Q: A glutamate on a strand of the target meets an arginine from this antibody's CDR-H3. The target is a bacterial DUF1902 domain-containing protein: MLIGKELHIDVFWDEEACVWVATSEDVPGLVTEADTQEDLMKKLRVMLPELLELNGVHIGREIPIEVSSKRKELLHLALAC

The starting Fv is: VH: QVQLVQSGAEVKKPGSSVKVSCKASGGSFRSHLSSWVRQAPGQGLEWMGWIYPGNGPTNYAQKFQGRVIITADESSNTAYMELNSLKSEDTAVYYCAKTRFGFGSSKKDDDDDYFNIWGQGTMVTVSS VL: DIVLTQTPLSLPVSLGDQASISCRSSQSVDDSFGDNYLHWYLQKPGQSPKLLIYKVSNRASGVPDRFSGSGSGTDFTLKISRVEAEDLGVYFCSQINIRNTQTFGAGTKLELK

Folding the sequences together gives this model.
Amino acid sequence: MLIGKELHIDVFWDEEACVWVATSEDVPGLVTEADTQEDLMKKLRVMLPELLELNGVHIGREIPIEVSSKRKELLHLALAC
Amino acid sequence: QVQLVQSGAEVKKPGSSVKVSCKASGGSFRSHLSSWVRQAPGQGLEWMGWIYPGNGPTNYAQKFQGRVIITADESSNTAYMELNSLKSEDTAVYYCAKTRFGFGSSKKDDDDDYFNIWGQGTMVTVSS
Amino acid sequence: DIVLTQTPLSLPVSLGDQASISCRSSQSVDDSFGDNYLHWYLQKPGQSPKLLIYKVSNRASGVPDRFSGSGSGTDFTLKISRVEAEDLGVYFCSQINIRNTQTFGAGTKLELK
């Protein structure tokens, strides 16, 4: 066990591209996107184990993750996205 | 359509640094990774690194780790690549490119955007 | 560390010939999602590289249908059914991995005999 800490995944809404983007300082090389947070989580469940292996992180059968999602926008009478 | 315009050619001495800029126009810089690739005269293409613009992450090729710094300024739609401790072997044309998240991208109607937008290149010559 | 080996490094042709360029990877480049991020570029003299084929076989916008890509696993091929003068230049294969790191083949120069 290299590190017994949880992985922090930052998720934010990219208003211009109309997608949710995931990045992490705990997972070098992680950047991906999906139309919904559900689809993003499906991607993360596949990508995270592969990225951890490629980054040389030795984990047991489980690793806790914390996903923090943010969405900032200006509310206008004629909003579109 | 997005266009990438790079800063002009530079001549540098060994041991110095160079900082090349890449300004995006006609579209948002934020939606893509900003990548840097170089090409020595008569040679192939060599990937250096990328940044996700804003306060996003970077990833550098191992060969350049510790010498390259890639940054971005969202307010001006400009990315920068700084290469330190220059050697004569760093003489090359340096390209910026906008790439969608090439691995795992889900936006089907934008599939032809993969590495499709390149700057004009910046010649950096390192000589004594 | 994925290495892309292109053959041939130089391909002399006459206009109207068929041309075939091979790219072999040191490891499989297939991902867990069923996709393969193997791309082909053309670089004409004095110009930036230009995308021709993305994800093995998909032509980029504006690329003529005389260009086709195929392959899987470790072996990939770019074909030009009838070479035209505008097709001359250096062709690169490229791959992108899950960390979005990129490698390039050494290039194949398509030139007139």

What surrounds that glutamate?

A: That is E33. Beside it lies a hydrophobic patch of F12, V21 and V31, bordered by the acidic D14, E15 and E16. VH covers this region, while VL meets a helix bearing K43, V46, M47, E50 and L51. Numbering is sequential along each chain, and residues without a VH or VL label belong to the target. All structures and outcomes here are computed predictions, with no binding measured.

Q: What do VH G54R and VL R99A do in round 1?

A: Predicted binding is stronger, and this design becomes the reference, the best so far, on which new mutations are made and judged. VH G54 has no stable contact, whereas the arginine lies against F12 and forms salt bridges with D14 and E15. VL A99 keeps G29 but gives up L51, L54 and a hydrogen bond to N55. Positive charge at the acidic border plausibly outweighs that loss, though neither mutation appears alone.

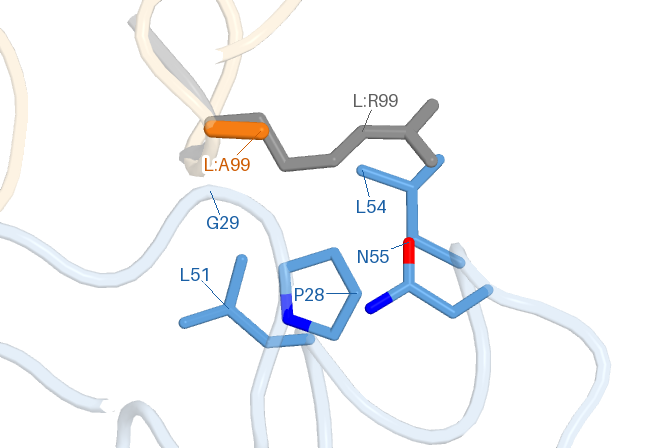
VL R99A near G29, L51, L54 and N55, with the old side chain gray, the new one orange and target residues blue. Only one of the repeated predictions is pictured each time, with dashes for its possible hydrogen bonds; some don't hold up in repeat predictions, and the text doesn't count them.

Q: And VH L33I with VH S105D in round 2?

A: The predicted effect is negative. VH L33 rests on V31, which isoleucine only grazes. VH S105 hydrogen-bonds to E33, while aspartate brings a like charge close to it, probably causing repulsion. VH K107 also loses its hydrogen bond to the A17 backbone.

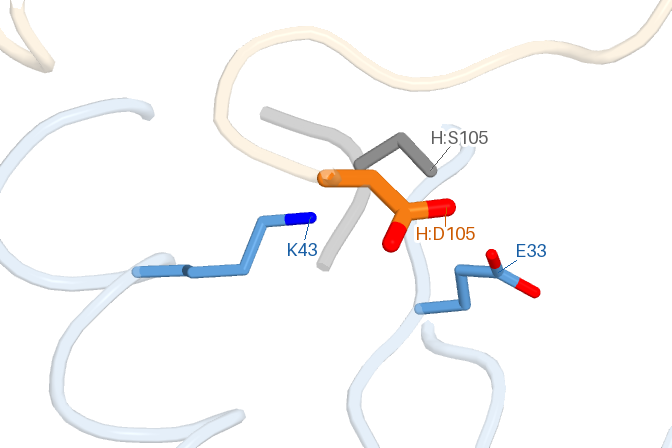
VH S105D with E33 and K43.

Q: How does round 3 go, with VH F101Y and VL S32G?

A: Predicted binding is reduced. VH Y101 keeps V31, T32 and E33 but exchanges packing against V21 for a hydrogen bond to D14. VL G32 lacks the hydroxyl that bonds to E50, and VL A99 leaves G29. The new polar contact apparently fails to repay these losses.

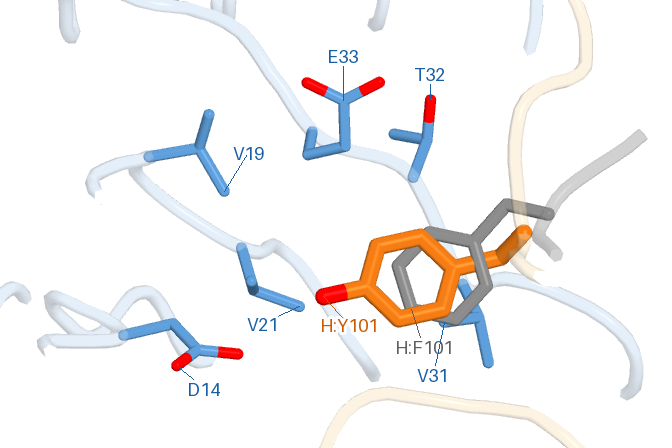
VH F101Y among D14, V21, V31, T32 and E33.

Q: Round 4 pairs VH S31G with VH S106R. What happens?

A: Predicted binding is essentially unchanged, so the reference stays. VH G31 loses serine's hydrogen bond to D14. VH R106 replaces hydrogen bonds to E33 with packing and a salt bridge, while VH F101 loses V21, VH S105 loses E33 and VH K107 loses A17. Gains and losses may cancel.

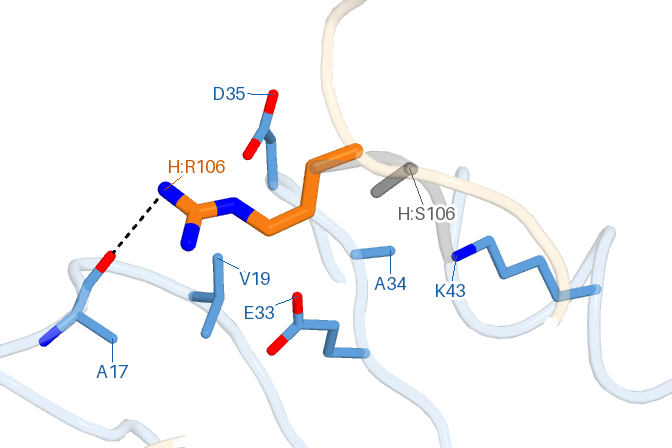
VH S106R near A17, E33, D35 and K43.

Q: What about VL F33Y and VL I98Y in round 5?

A: Together they are predicted to be damaging. VL F33 lies across K43, V46 and M47; tyrosine retains only V46 of these and bonds to the K42 backbone. VL Y98 meets M47, E50 and L51 just as isoleucine does. VH R54 gains packing against D14, but VL S32 loses its bond to E50. Poorer coverage of the helix is a possible cause.

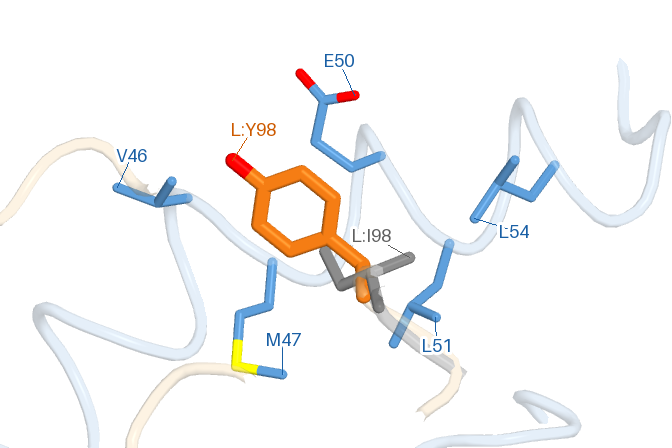
VL I98Y beside M47, E50 and L51.

Q: What follows from VH Y52T and VH S106L in round 6?

A: Predicted binding is weaker. The VH Y52 ring spans F12, V21, T23 and V31, while the shorter threonine reaches only T23 and V31. VH L106 trades hydrogen bonds to E33 for contact with K43. Although VH S31 and VH P57 gain contacts, VH R54 loses its D14 salt bridge and VH N55 its bond to T23. Uncovering the hydrophobic patch probably contributes.

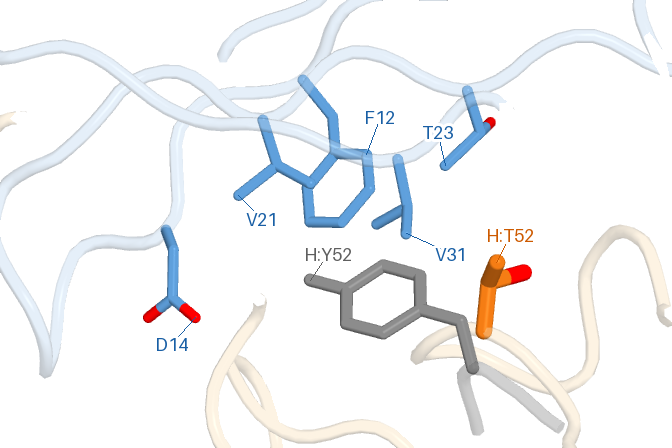
VH Y52T with F12, V21, T23 and V31.

Q: And round 7, with VH L33D and VH Y52M?

A: Predicted binding is far weaker. VH D33 loses V31, and VH M52 holds V31 alone. VH W50 leaves G29, VH F101 leaves T32, and the salt bridge from VH R54 to D14 breaks, although VL N100 gains bonds to the G29 and V31 backbone. Removing a broad ring while placing a charge beside a nonpolar surface is likely costly, but the two effects cannot be separated.

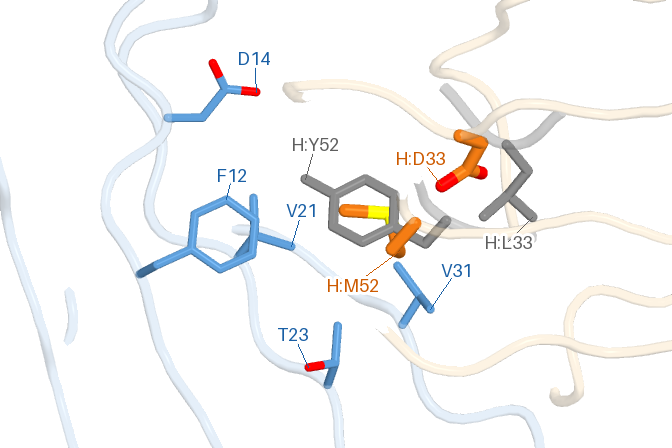
VH Y52M and VH L33D near F12, V21, T23 and V31.

Q: Round 8 brings VL F33V and VL I98W. How do they fare?

A: Their predicted effect is negative. VL V33 has no lasting hold on K43, V46 or M47. VL W98 adds V46 to isoleucine's contacts, but hydrogen bonds from VL S32, VH S105 and VH K107 disappear. Extra bulk at VL 98 seems no substitute for reach at VL 33.

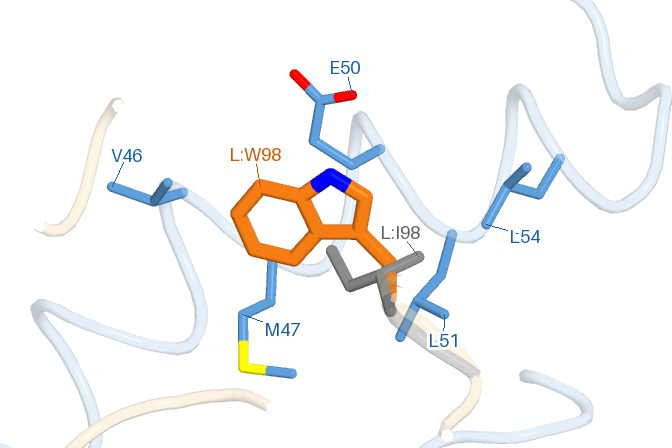
VL I98W beside V46, M47, E50 and L51.

Q: What do VH P57L and VL T101R do in round 9?

A: Predicted binding is improved, and both are carried into the new reference. VH L57 touches T23 as proline does, and neither residue at VL 101 makes a stable target contact. The contacts do not explain this gain.

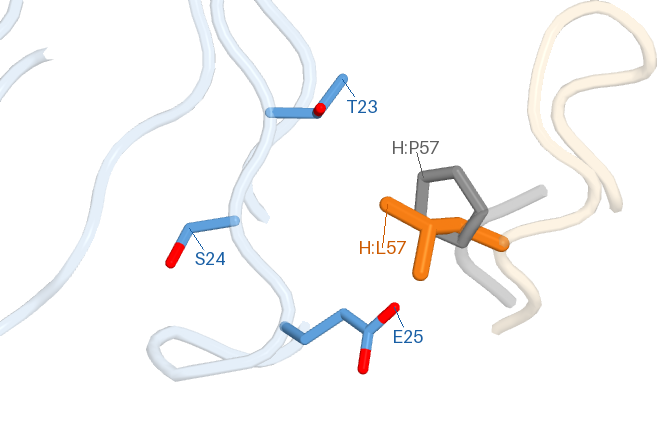
VH P57L with T23, S24 and E25.

Q: How about VH S106Y and VH D112G in round 10?

A: They are predicted to be tolerated, without displacing the reference. VH S106 now hydrogen-bonds to D35; tyrosine instead lies against D39 and K43, perhaps an even exchange. VH 112 has no persistent target contact either way.

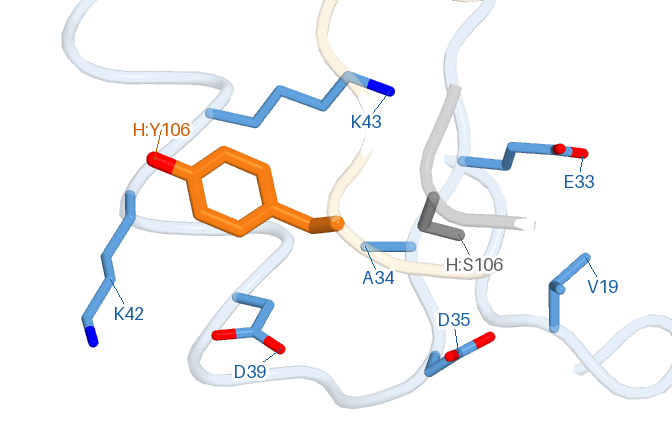
VH S106Y near D35, D39 and K43.

Q: And when round 11 combines VH S106Y with VH F115L?

A: Predicted binding is again about unchanged, and neither is kept. The tyrosine makes the same exchange, and VH 115 engages the target neither before nor after. The bond to D35 looks replaceable.

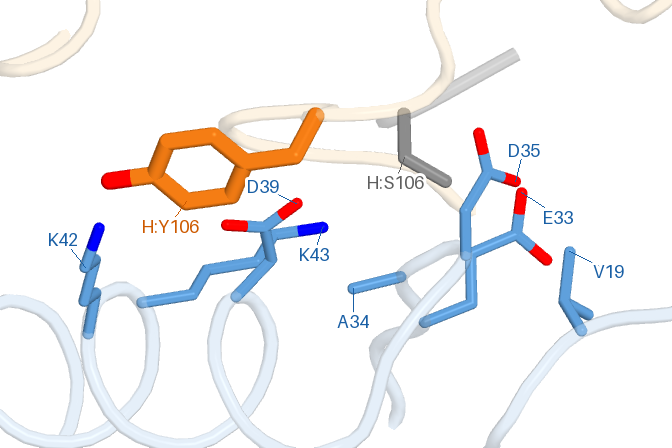
VH S106Y among E33, D35, D39 and K43.

Q: Round 12 has VH S31G and VL F33N. What is the result?

A: Predicted binding is reduced. VH G31 loses D14, and the small, polar VL N33 lets go of the helix. The links from VH S28 to E16 and VH R54 to E15 also vanish. Since VH S31G is tolerated in round 4, suspicion falls on VL F33N, although the background differs.

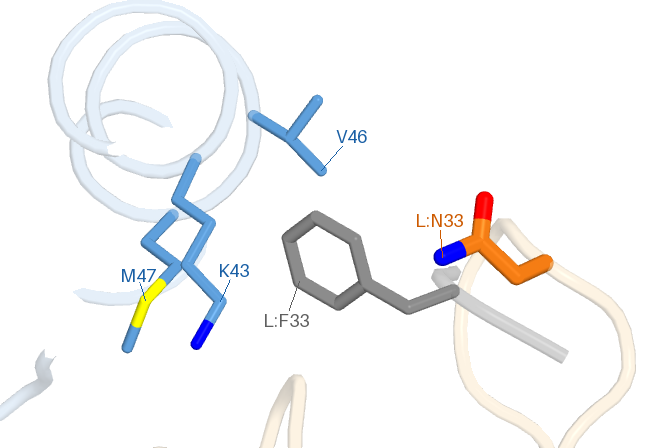
VL F33N with K43, V46 and M47.

Q: What about VH R54K and VH L57M in round 13?

A: The predicted effect is roughly neutral, so the reference stands. VH K54 loses F12 and bridges to D14 and E16 instead of D14 and E15. VH M57 keeps T23 and adds S24. Nearby, VH R30 swaps its E16 salt bridge for contact with A17, and VH S31 loses its D14 bond. The acidic border seems to accept either positive side chain.

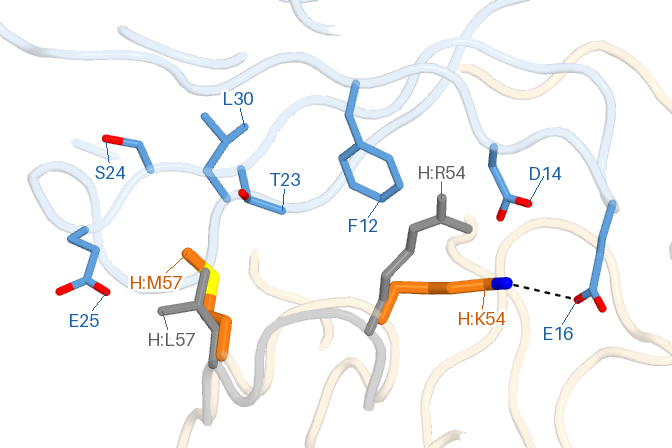
VH R54K and VH L57M near F12, D14, E16, T23 and S24.

Q: How do VH L57K and VL N100P fare in round 14?

A: The pair is predicted to be damaging. VH K57 leaves T23 for a salt bridge with E25, and VL P100 settles against V31, which asparagine only brushes. VH S28 and VH S31 lose their bonds to E16 and D14. Those losses, leaving T23, or proline's backbone constraint could each be responsible.

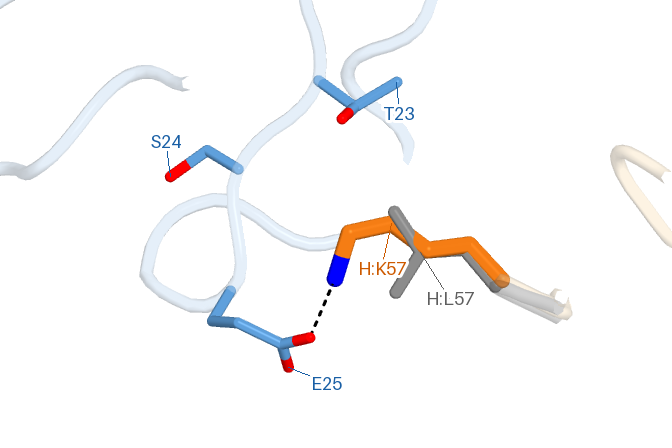
VH L57K beside T23, S24 and E25.

Q: And VH L57Y with VL N97I in round 16's predecessor, round 15, which instead has VH S106K and VL S32L: what does that round 15 pair do?

A: VH S106K and VL S32L leave predicted binding about unchanged and are not kept. VH K106 gives up the D35 bond and only skims E33. VL L32 replaces the hydrogen bond to E50 with packing against V46 and E50, which may compensate in a way that glycine in round 3 cannot.

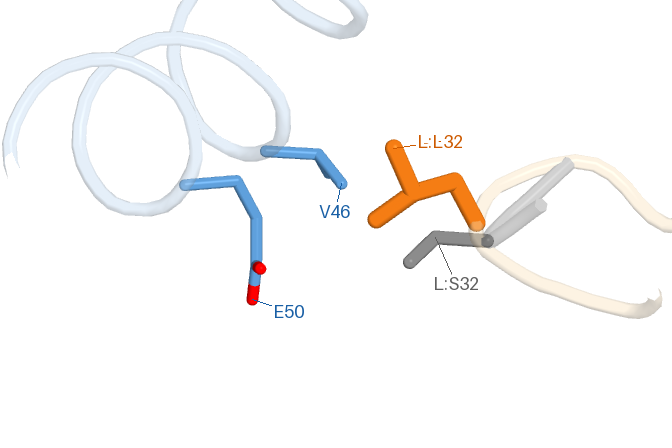
VL S32L with V46 and E50.

Q: Then what do VH L57Y and VL N97I do in round 16?

A: Predicted binding is weaker. VH Y57 moves from T23 to S24 and E25, bonding to the S24 backbone. VL I97 loses asparagine's faint touch on L54, and VL F33 loses M47. As with lysine at VH 57, leaving T23 accompanies a decline, though the partner mutation may contribute.

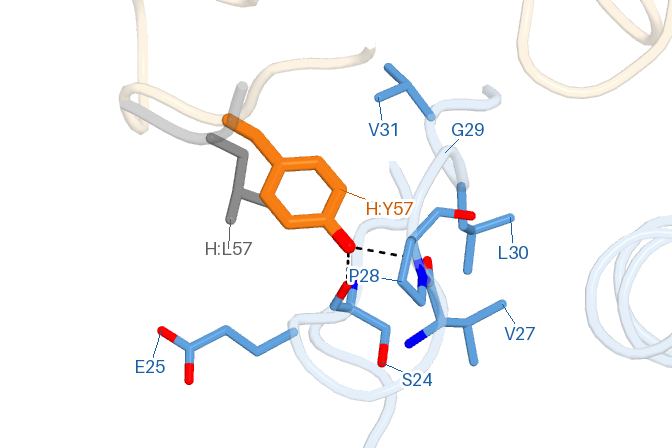
VH L57Y near S24 and E25.

Q: What comes of VH S105T and VL F33L in round 17?

A: They are predicted to be tolerated, and the reference holds. VH T105 loses the E33 hydrogen bond and sits loosely by E33, A34, D35 and K43. VL L33 preserves packing against K43, V46 and M47, suggesting that hydrophobic reach matters more here than aromaticity.

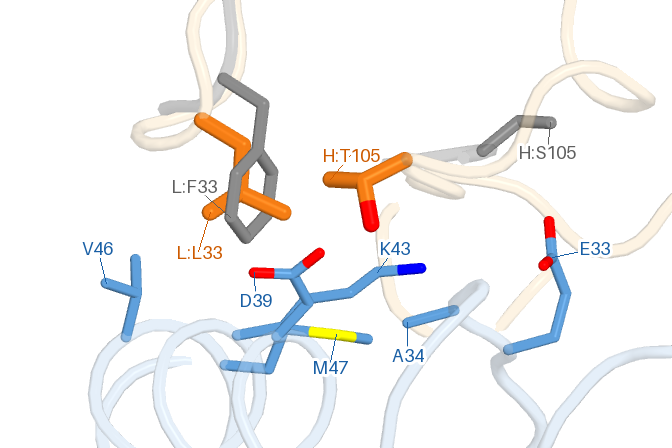
VL F33L and VH S105T among E33, K43, V46 and M47.

Q: Which design is best overall?

A: The round 9 design, carrying VH G54R, VH P57L, VL R99A and VL T101R. Its predicted binding is far stronger than the start's, and its interface is modelled with confidence. Its sequence is: VH: QVQLVQSGAEVKKPGSSVKVSCKASGGSFRSHLSSWVRQAPGQGLEWMGWIYPRNGLTNYAQKFQGRVIITADESSNTAYMELNSLKSEDTAVYYCAKTRFGFGSSKKDDDDDYFNIWGQGTMVTVSS VL: DIVLTQTPLSLPVSLGDQASISCRSSQSVDDSFGDNYLHWYLQKPGQSPKLLIYKVSNRASGVPDRFSGSGSGTDFTLKISRVEAEDLGVYFCSQINIANRQTFGAGTKLELK

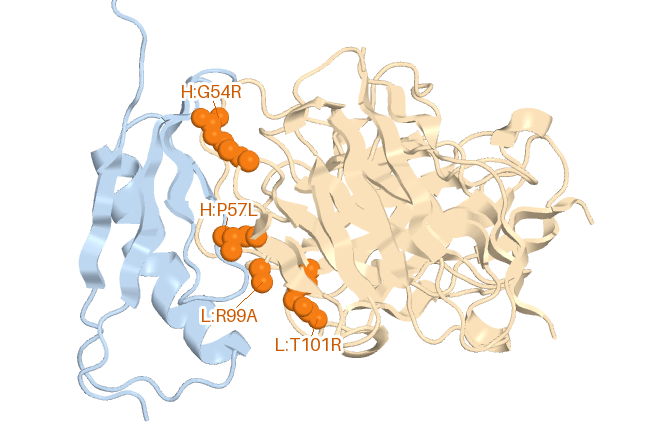
The whole final complex, with the target pale blue, the binder pale orange and side chains that differ from the start as orange spheres.

Q: What does this target want from a binder?

A: Because the mutations come in pairs, preferences at single positions are inferences. The predictions favor aromatic cover over the patch around V21 and V31, from VH W50, VH Y52 and VH F101. They favor positive charge facing the acids: arginine or lysine at VH 54 near D14, and VH R100 at E33. On the helix they favor phenylalanine or leucine at VL 33, alongside VL I98, and against T23, leucine or methionine at VH 57. VH 106 accepts varied side chains, and VL 32 takes serine or leucine.

They disfavor aspartate beside E33 or V31, losing the ring at VH 52, small or polar replacements at VL 33, and side chains at VH 57 that abandon T23. A new hydrogen bond or salt bridge often fails to improve predicted binding when existing packing is lost with it.